# Side-chain swaps in a minibinder against a bacterial Nudix hydrolase domain

The target was a bacterial protein containing a Nudix hydrolase domain. Its binding site spanned several strands, nearby loops and a short stretch of helix, mixing arginines with hydrophobic side chains.

Target sequence: MRHRVCAALIEEEQILMVELHTPSRTFWTLPGGGVENGETKEQAVVREVLEETHLHVTIERQLYEISINKGTETCFLVQRVANSAAPRLGIDPELPFDQQELRAVRFRPLKDLQDDPQIARLFTLL

Starting minibinder, 91 residues: SNEFELVAGPLDILWQVIIHYIDFITPELQEIIKKYLDKIDNAKTKEELLKALEEFLKALKEQKPKDPYNKQTVKDLINIIEHILKILRAN

This is the structural model for those sequences.
């Protein structure tokens, strides 16, 4: 059973995304990951954004939750803490470089993302 | 340590691909995905996991999708499942 969280961090008409590597291709997605034992979904999304992007965020509100069988993904609208540095790609310290799943992090213009399935869902919720 | 730990990362990628597309693919493909995701999640042994993944792969390869979201989904899922099978069969 999988419970994942992800974050929408939107600044200046751009949304923070990470580039996920898959065997067929890479694709951009929202920063996020699994909820660990003993933490809330809110704690998980703050932790994942910090790990993946080095940004400290606070939660504004939940945007959506999708269920597939008994698993879920919950998306939160988040805001960067003041004085935050620019985003930097996080690495998983337990994995070698050639096994890292994420390849890049950057803010991407929302106007260019109207056809992205994940981002299209957000347009009705912002 | 065990075989499930070896494929935990690739299985998470499989989940992320599914969630990325799930609301945009046809109901028929959704039901195939839900069926085999349930079998994967209930697998308790390497042999059960292999069987679930092999059956999922076969069902995906039998799809003749015309819809662009279905096409991309089937392609991405086939590739990650083949990757997971390669890891499991080598170990």
């Amino acid at each position: 059973m999988r419970h994942r969280v992800c974050a929408a961090l939107i600044e200046e008409e751009q949304i923070l995304m990470v580039e996920l590597h898959t065997p067929s291709r890479t694709f951009w997605t929202l920063p996020g990951g699994g909820v660990e034992n003993g933490e809330t979904k809110e704690q998980a999304v703050v932790r994942e954004v910090l790990e993946e992007t080095h940004l400290h965020v606070t939660i504004e509100r939940q945007l959506y939750e999708i269920s597939i069988n008994k698993g879920t993904e919950t998306c939160f609208l988040v805001q960067r803490v003041a004085n935050s540095a620019a985003p930097r790609l996080g690495i998983d310290p337990e994995l070698p470089f050639d096994q890292q799943e994420l390849r890049a992090v950057r803010f991407r213009p929302l106007k260019d993302l109207q056809d992205d399935p994940q981002i299209a869902r957000l347009f009705t919720l912002l | 340590s065990n075989e499930f730990e070896l494929v935990a990362g690739p299985l998470d990628i499989l989940w992320q691909v599914i969630i990325h597309y799930i609301d945009f693919i046809t109901p028929e493909l959704q039901e195939i995905i839900k069926k085999y995701l349930d079998k994967i999640d209930n697998a308790k042994t390497k042999e059960e996991l292999l069987k679930a993944l092999e059956e999922f792969l076969k069902a995906l390869k039998e799809q003749k999708p015309k819809d662009p979201y279905n096409k991309q989904t089937v392609k991405d899922l086939i590739n990650i499942i083949e990757h997971i099978l390669k890891i499991l069969r080598a170990n």

All structures and binding outcomes described here were computed, not measured. Each candidate was made by swapping residues in the incumbent, the best design up to that point. Residues belong to the binder unless marked as the target's.

## Candidate 1

Helix 4 received tryptophan in place of both Gln72, which grazed target Arg25, and Asn79, which rested on target Ser24. If both swaps were introduced, binding was predicted to weaken, so the starting design remained the incumbent.

Trp72 reached target Ser24, and Trp79 met target Thr22 and Pro23. However, Ile13 and His83 lost their contacts with those last two residues, and Gln16 lost its hydrogen bond to target Arg4. The bulky rings may have displaced existing interactions.

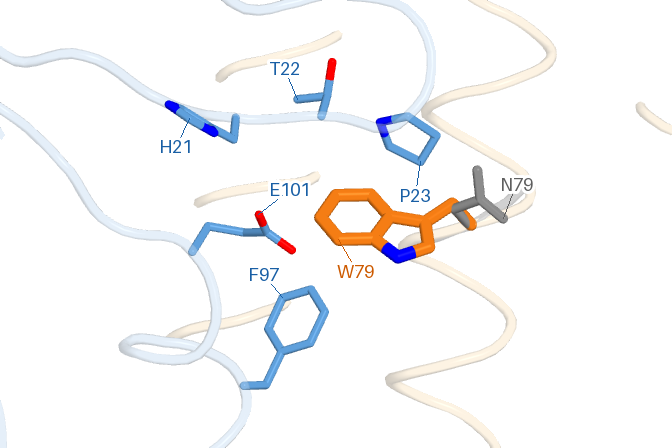
Tryptophan in place of Asn79 near target Thr22 and Pro23, with the old binder overlaid on the new pose (old side chain gray, new orange, target residues blue). The close-ups each come from a single predicted structure, whose polar contacts are dashed; the discussion ignores those that don't recur across predictions.

## Candidate 2

Helix 1 received leucine in place of Asp12, glutamate in place of Ile13 and phenylalanine in place of Ile19. Asp12 had formed a salt bridge with target Arg4 but sat near the like charge of target Glu101. Ile13 had touched target Thr22 and Glu101, and Ile19 had touched target Ile66, Ile68 and Glu73. What these swaps did was boost predicted binding, and this candidate became the incumbent.

The pose shifted. Leu12 lay against target Arg4, while Glu13 hydrogen-bonded to target Thr22 and formed a salt bridge with target Arg25, which Asp76 gave up. Phe19 kept isoleucine's partners and added target Arg4, Gly71 and Thr72. Better charge matching and broader packing could both have helped, but no swap was isolated.

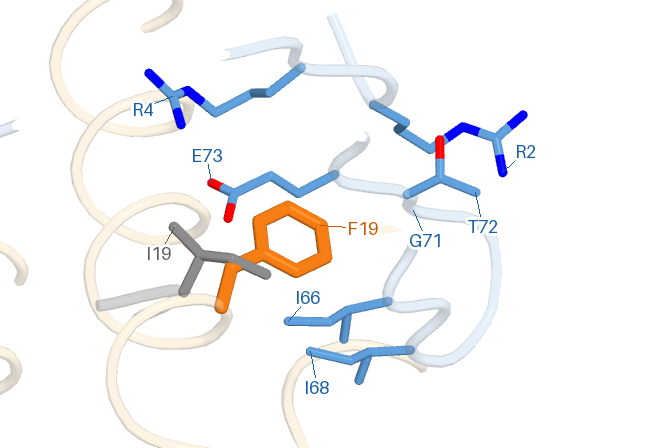
Phenylalanine in place of Ile19, among target Arg4, Ile66, Ile68 and Glu73.

## Candidate 3

Helix 1 received alanine in place of Ile18, which grazed target Ile68, and threonine in place of His20, which lay against target Pro117 and Gln118. Benchmarked against the incumbent, the variant ranked higher for predicted binding, and both swaps were carried forward.

The smaller residues made the same contacts as before. Elsewhere, Asp76 regained its salt bridge with target Arg25, and Ile80 met target Ser24. Less bulk may have let the binder settle better, though the local contacts did not explain the gain.

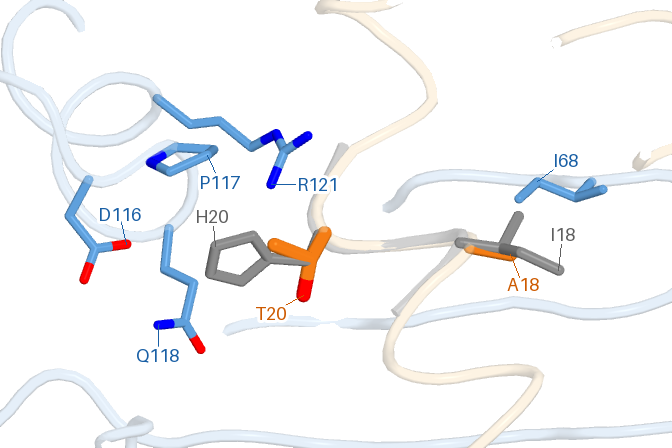
Threonine in place of His20 and alanine in place of Ile18, with target Ile68, Pro117 and Gln118.

## Candidate 4

This candidate had aspartate in place of Leu12, now only brushing target Arg2, Arg4, Gly33 and Gly34, and valine in place of Phe19, which covered the target's strands. The predicted affinity class was unaltered, and the incumbent stayed.

Asp12 formed a salt bridge with target Arg2, while Val19 still touched target Ile66, Ile68 and Glu73. Trp15 spread onto target Thr72 and Glu73. These gains may have offset the missing ring, or the retained Glu13 may have supplied much of candidate 2's benefit.

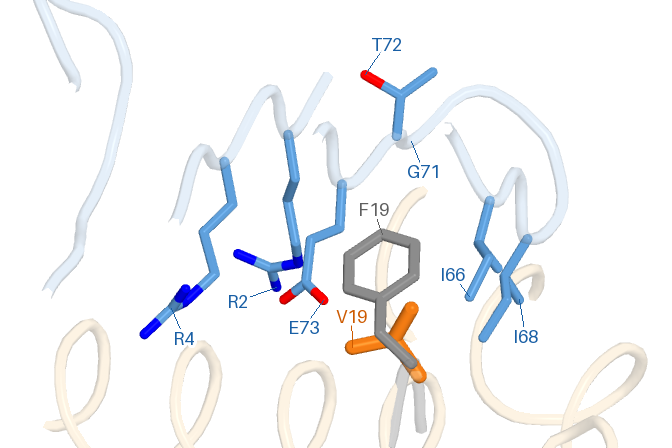
Valine in place of Phe19, beside target Ile66, Ile68 and Glu73.

## Candidate 5

Helix 2 received phenylalanine in place of Asp38, which grazed target Asn69. Helix 4 received glutamate in place of Asp76, a partner of target Arg25, and serine in place of Asn79, which brushed target Ser24. The upshot was that this variant was predicted to bind about the same, and it was not kept.

Glu76 preserved the salt bridge, and Phe38 remained peripheral. Ser79 hydrogen-bonded to the backbone of target Ser24, but such bonds compete with water and often add little.

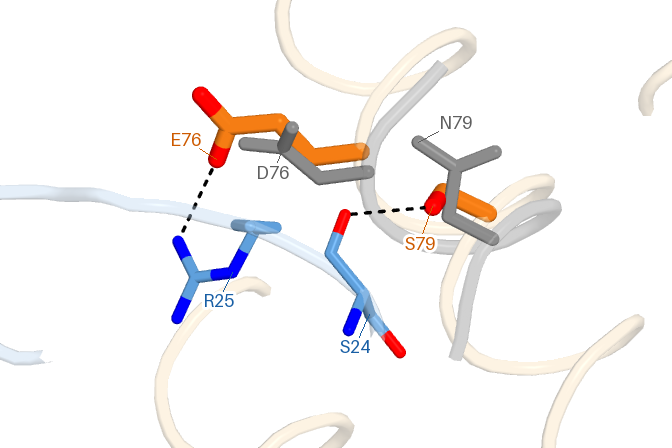
Glutamate in place of Asp76 and serine in place of Asn79, with target Ser24 and Arg25.

## Candidate 6

The swaps were aspartate in place of Glu13, which held target Thr22 and Arg25; glutamate in place of Ala18, beside target Ile68; and proline in place of Asp41, which paired with target Arg2. The mutant was expected to bind far less avidly than the incumbent and was dropped.

No reliable pose emerged, so its contacts were unknown. Proline could have disrupted helix 2, aspartate might have been too short, and Glu18 could have put charge against a hydrophobic surface.

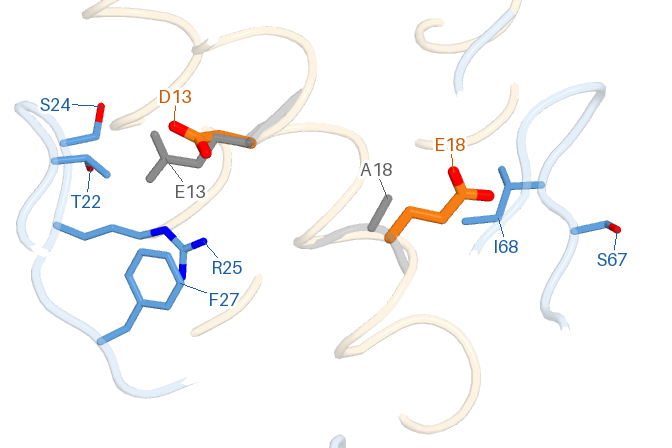
Aspartate in place of Glu13 and glutamate in place of Ala18, overlaid on the incumbent's pose near target Thr22, Arg25 and Ile68.

## Candidate 7

This candidate had isoleucine in place of Phe24, a loop residue against target Pro117 and Ala120, and glutamate in place of Asp38, near target Asn69. If these swaps were introduced, predicted binding stayed about the same, so the incumbent stood.

Ile24 kept only target Pro117, and Glu38 remained marginal. Contact with target Ala120 therefore seemed dispensable.

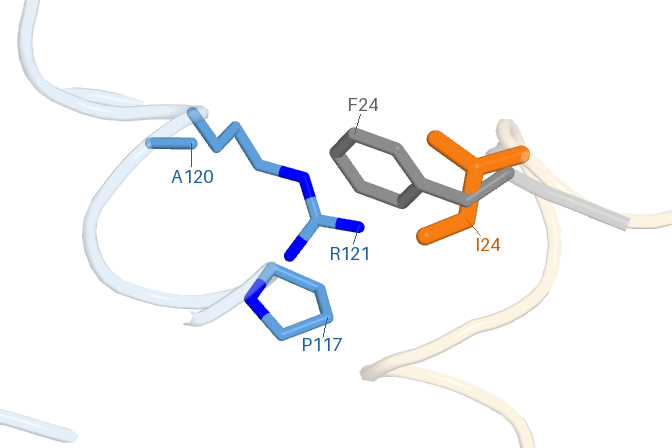
Isoleucine in place of Phe24, with target Pro117, Ala120 and Arg121.

## Candidate 8

Helix 1 received histidine in place of Gln16, which touched target Arg4 and Phe27 and hydrogen-bonded to target Thr29, and leucine in place of Phe19, on the target's strands. What the pair did was reduce predicted binding, and it was discarded.

His16 hydrogen-bonded to target Arg4 instead. Leu19 gained target Ser67 but lost target Arg4, Gly71 and Glu73. Either change could have cost binding, although candidate 4 showed that losing the ring need not.

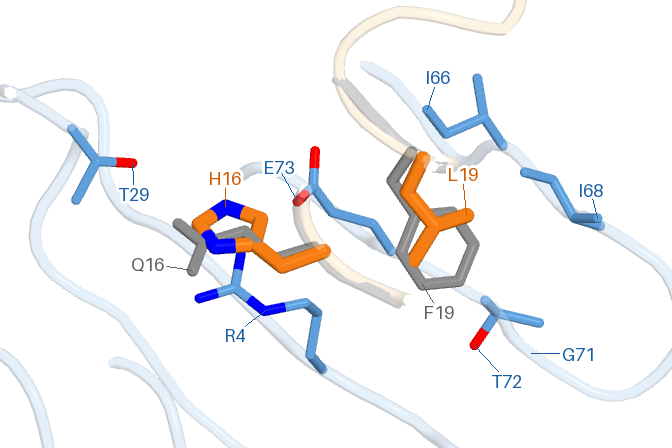
Leucine in place of Phe19 and histidine in place of Gln16, with target Arg4, Thr29, Ile66 and Ile68.

## Candidate 9

The swaps were glutamine in place of Phe19, on the target's strands; tryptophan in place of Tyr21, against target Pro117; and phenylalanine in place of His83, against target Pro23. Benchmarked against the incumbent, the variant ranked far lower for predicted binding and was dropped.

Trp21 and Phe83 kept those proline contacts, and Phe83 added target Phe97. On the strands, Gln19 retained only target Ile68. A polar amide on this largely hydrophobic patch was a likely liability, though it was not tested alone.

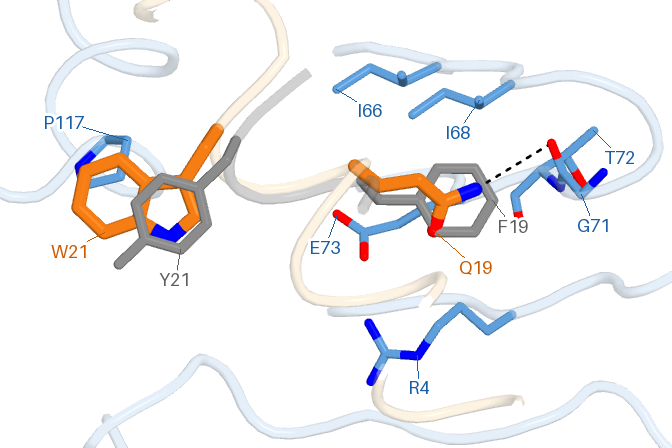
Glutamine in place of Phe19 and tryptophan in place of Tyr21, with target Ile66, Ile68 and Pro117.

## Candidate 10

This candidate had tyrosine in place of both Glu13, which held target Thr22 and Arg25, and Phe19, on the target's strands. It also had glutamine in place of Asp41, the partner of target Arg2. The predicted affinity class was severely compromised, and the incumbent stayed.

The binder could not be placed with confidence. Removing two acids that had paired with target arginines was one plausible cause, and crowding by the tyrosines was another.

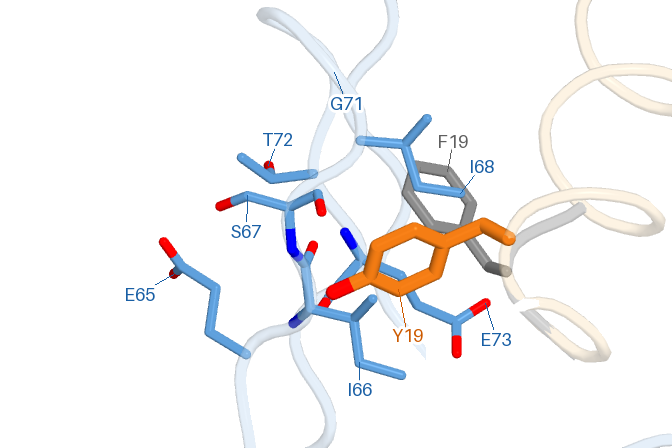
Tyrosine in place of Phe19, overlaid on the incumbent's pose near target Ile66, Ile68 and Glu73.

## Candidate 11

The swaps were isoleucine in place of Phe19, on the target's strands; valine in place of Asp23, a loop residue paired with target Arg121; and threonine in place of Lys34, whose backbone hydrogen-bonded to target Asn69. In short, this variant was predicted to bind worse, and it was not kept.

Thr34 preserved the backbone bond. Ile19 covered less of the strands, and Val23 made no lasting contact. The lost salt bridge, perhaps together with reduced packing, probably explained the decline.

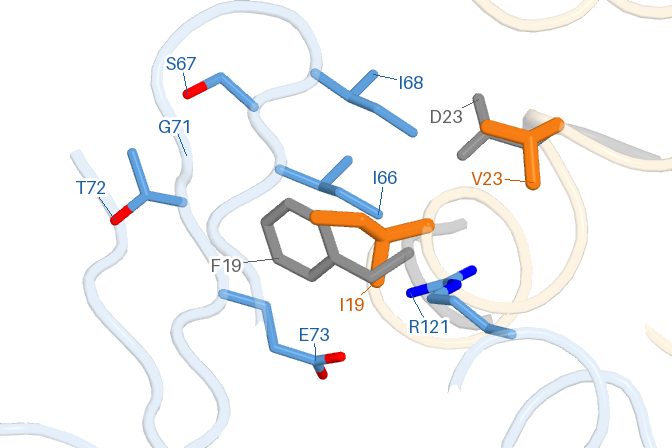
Isoleucine in place of Phe19 and valine in place of Asp23, with target Ile66, Ile68 and Arg121.

## Candidate 12

Helix 4 received phenylalanine in place of Tyr69, which touched target Pro117 and hydrogen-bonded to the backbone of target Asp115, and tryptophan in place of Ile80, against target Ser24. The mutant was expected to bind less avidly than the incumbent and was set aside.

Lacking a hydroxyl, Phe69 lost the hydrogen bond. Trp80 moved onto target Thr22, while Glu13 lost its hold on target Thr22 and Arg25. As in candidate 1, a large ring seemed to displace position 13.

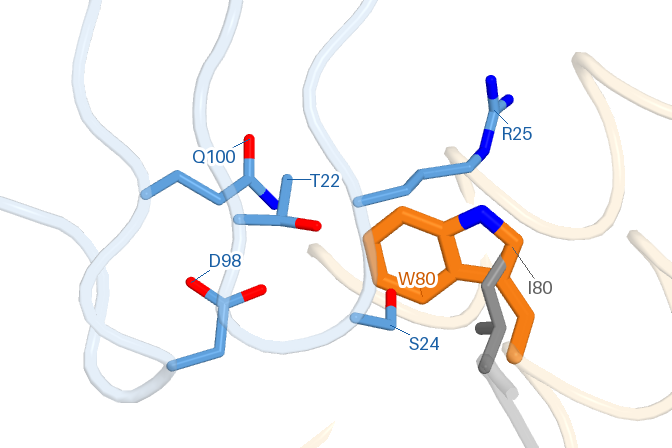
Tryptophan in place of Ile80, near target Thr22, Ser24 and Arg25.

## Candidate 13

This candidate had serine in place of Leu11, which grazed target Arg2 from helix 1, and tyrosine in place of Phe24, against target Pro117 and Ala120. If both were introduced, binding was predicted to stay about the same, so neither was kept.

Ser11 remained marginal. Tyr24 stayed on target Pro117 and hydrogen-bonded to the target backbone at Pro117 and Arg121, perhaps only repaying the cost of removing water from its hydroxyl.

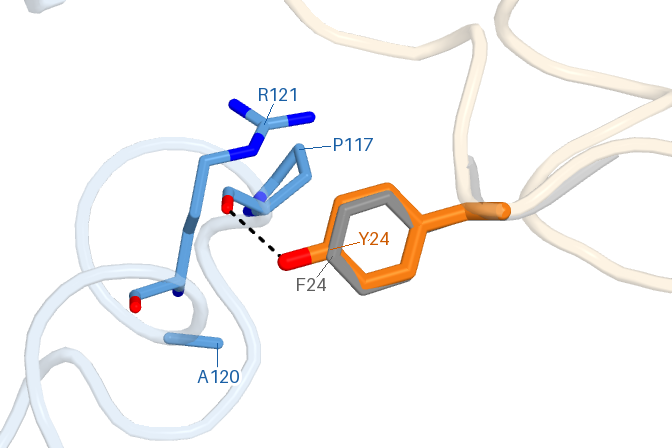
Tyrosine in place of Phe24, with target Pro117, Ala120 and Arg121.

## Candidate 14

The swaps were glutamate in place of Ala18, which brushed target Ile68, and leucine in place of Phe24, against target Pro117 and Ala120. What they did was sharply reduce predicted binding, and the incumbent stood.

Leu24 kept target Pro117, as the tolerated isoleucine had. Glu18 pressed against target Ile68, and the hydrogen bonds from Lys34 to target Asn69 and from Gln16 to target Thr29 disappeared. Charge against a hydrophobic side chain was the likelier cause, consistent with candidate 6.

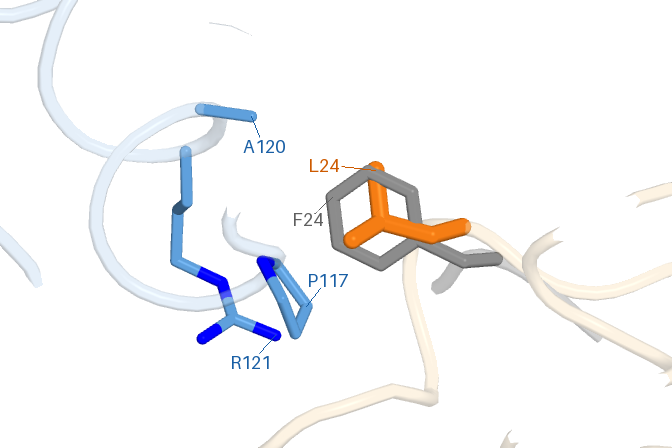
Leucine in place of Phe24, with target Pro117, Ala120 and Arg121.

## Candidate 15

This candidate had aspartate in place of Gln16, which contacted target Arg4, Phe27 and Thr29; methionine in place of Ile22, against target Ile68; and tryptophan in place of Asp41, paired with target Arg2. All told, the variant was predicted to bind about the same, and the incumbent stayed.

Asp16 formed salt bridges with target Arg2 and Arg4, Met22 kept target Ile68, and Trp41 met target Met1. The new charge pairs may have compensated for the one removed.

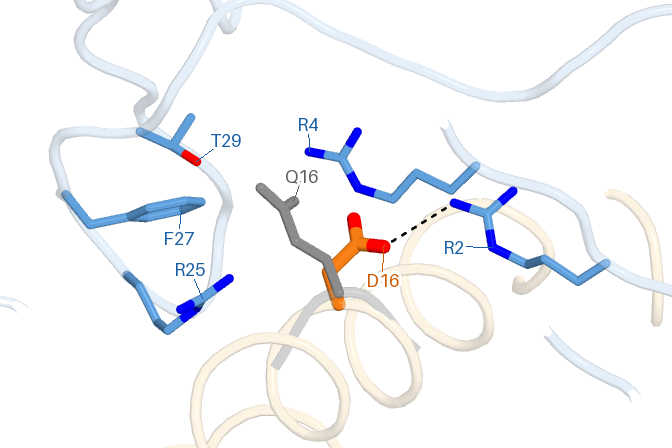
Aspartate in place of Gln16, with target Arg2, Arg4, Phe27 and Thr29.

## Candidate 16

Helix 1 received glutamate in place of Gln16, which contacted target Arg4, Phe27 and Thr29, and tyrosine in place of Phe19, on the target's strands. The mutant was expected to bind less avidly than the incumbent and was dropped.

Glu16 paired with target Arg4 but lost the other two partners. Tyr19 kept the ring's contacts and hydrogen-bonded to the target backbone at Arg2 and Thr72. Burying extra polar groups may have cost more than their bonds returned.

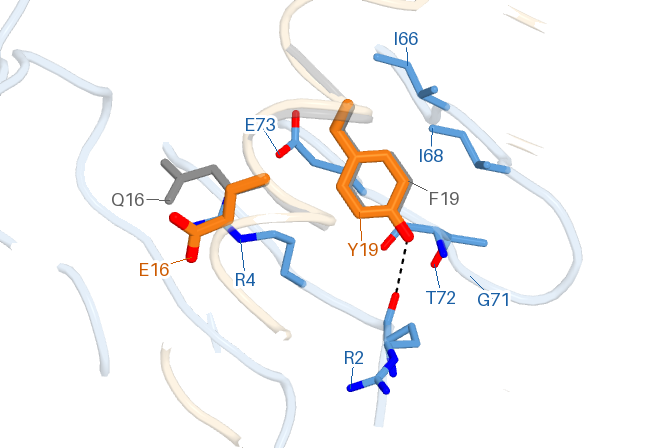
Tyrosine in place of Phe19 and glutamate in place of Gln16, with target Arg2, Arg4, Ile68 and Thr72.

## What the target wanted from a binder

Candidate 3 was the best overall, with far better predicted binding than the start. It carried Leu12, Glu13, Ala18, Phe19 and Thr20.

Final sequence: SNEFELVAGPLLELWQVAFTYIDFITPELQEIIKKYLDKIDNAKTKEELLKALEEFLKALKEQKPKDPYNKQTVKDLINIIEHILKILRAN

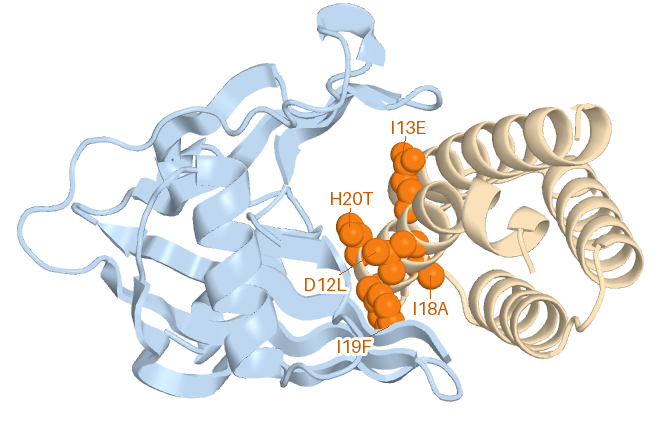
The final complex, with the target pale blue, the binder pale orange and side chains that differ from the start as orange spheres.

The predictions favored an interface led by helix 1, with Trp15, Phe19 and Ile22 gathered around target Ile68. Position 19 suited a hydrophobic side chain: phenylalanine gave broad coverage, though valine accompanied by Asp12 did about as well. Small residues were favored at 18 and 20, while position 24 tolerated phenylalanine, isoleucine or tyrosine against target Pro117.

Around this core, the predictions favored acids facing arginines: Glu13 and Asp76 at target Arg25, Asp23 at target Arg121, and Asp41 or another suitably placed acid at target Arg2.

The features to avoid were inferred from combined swaps. The predictions disfavored designs with glutamate at 18, glutamine or tyrosine at 19, no acid at 23, proline within helix 2, or tryptophan at 79 or 80, where it appeared to compete with position 13 for target Thr22.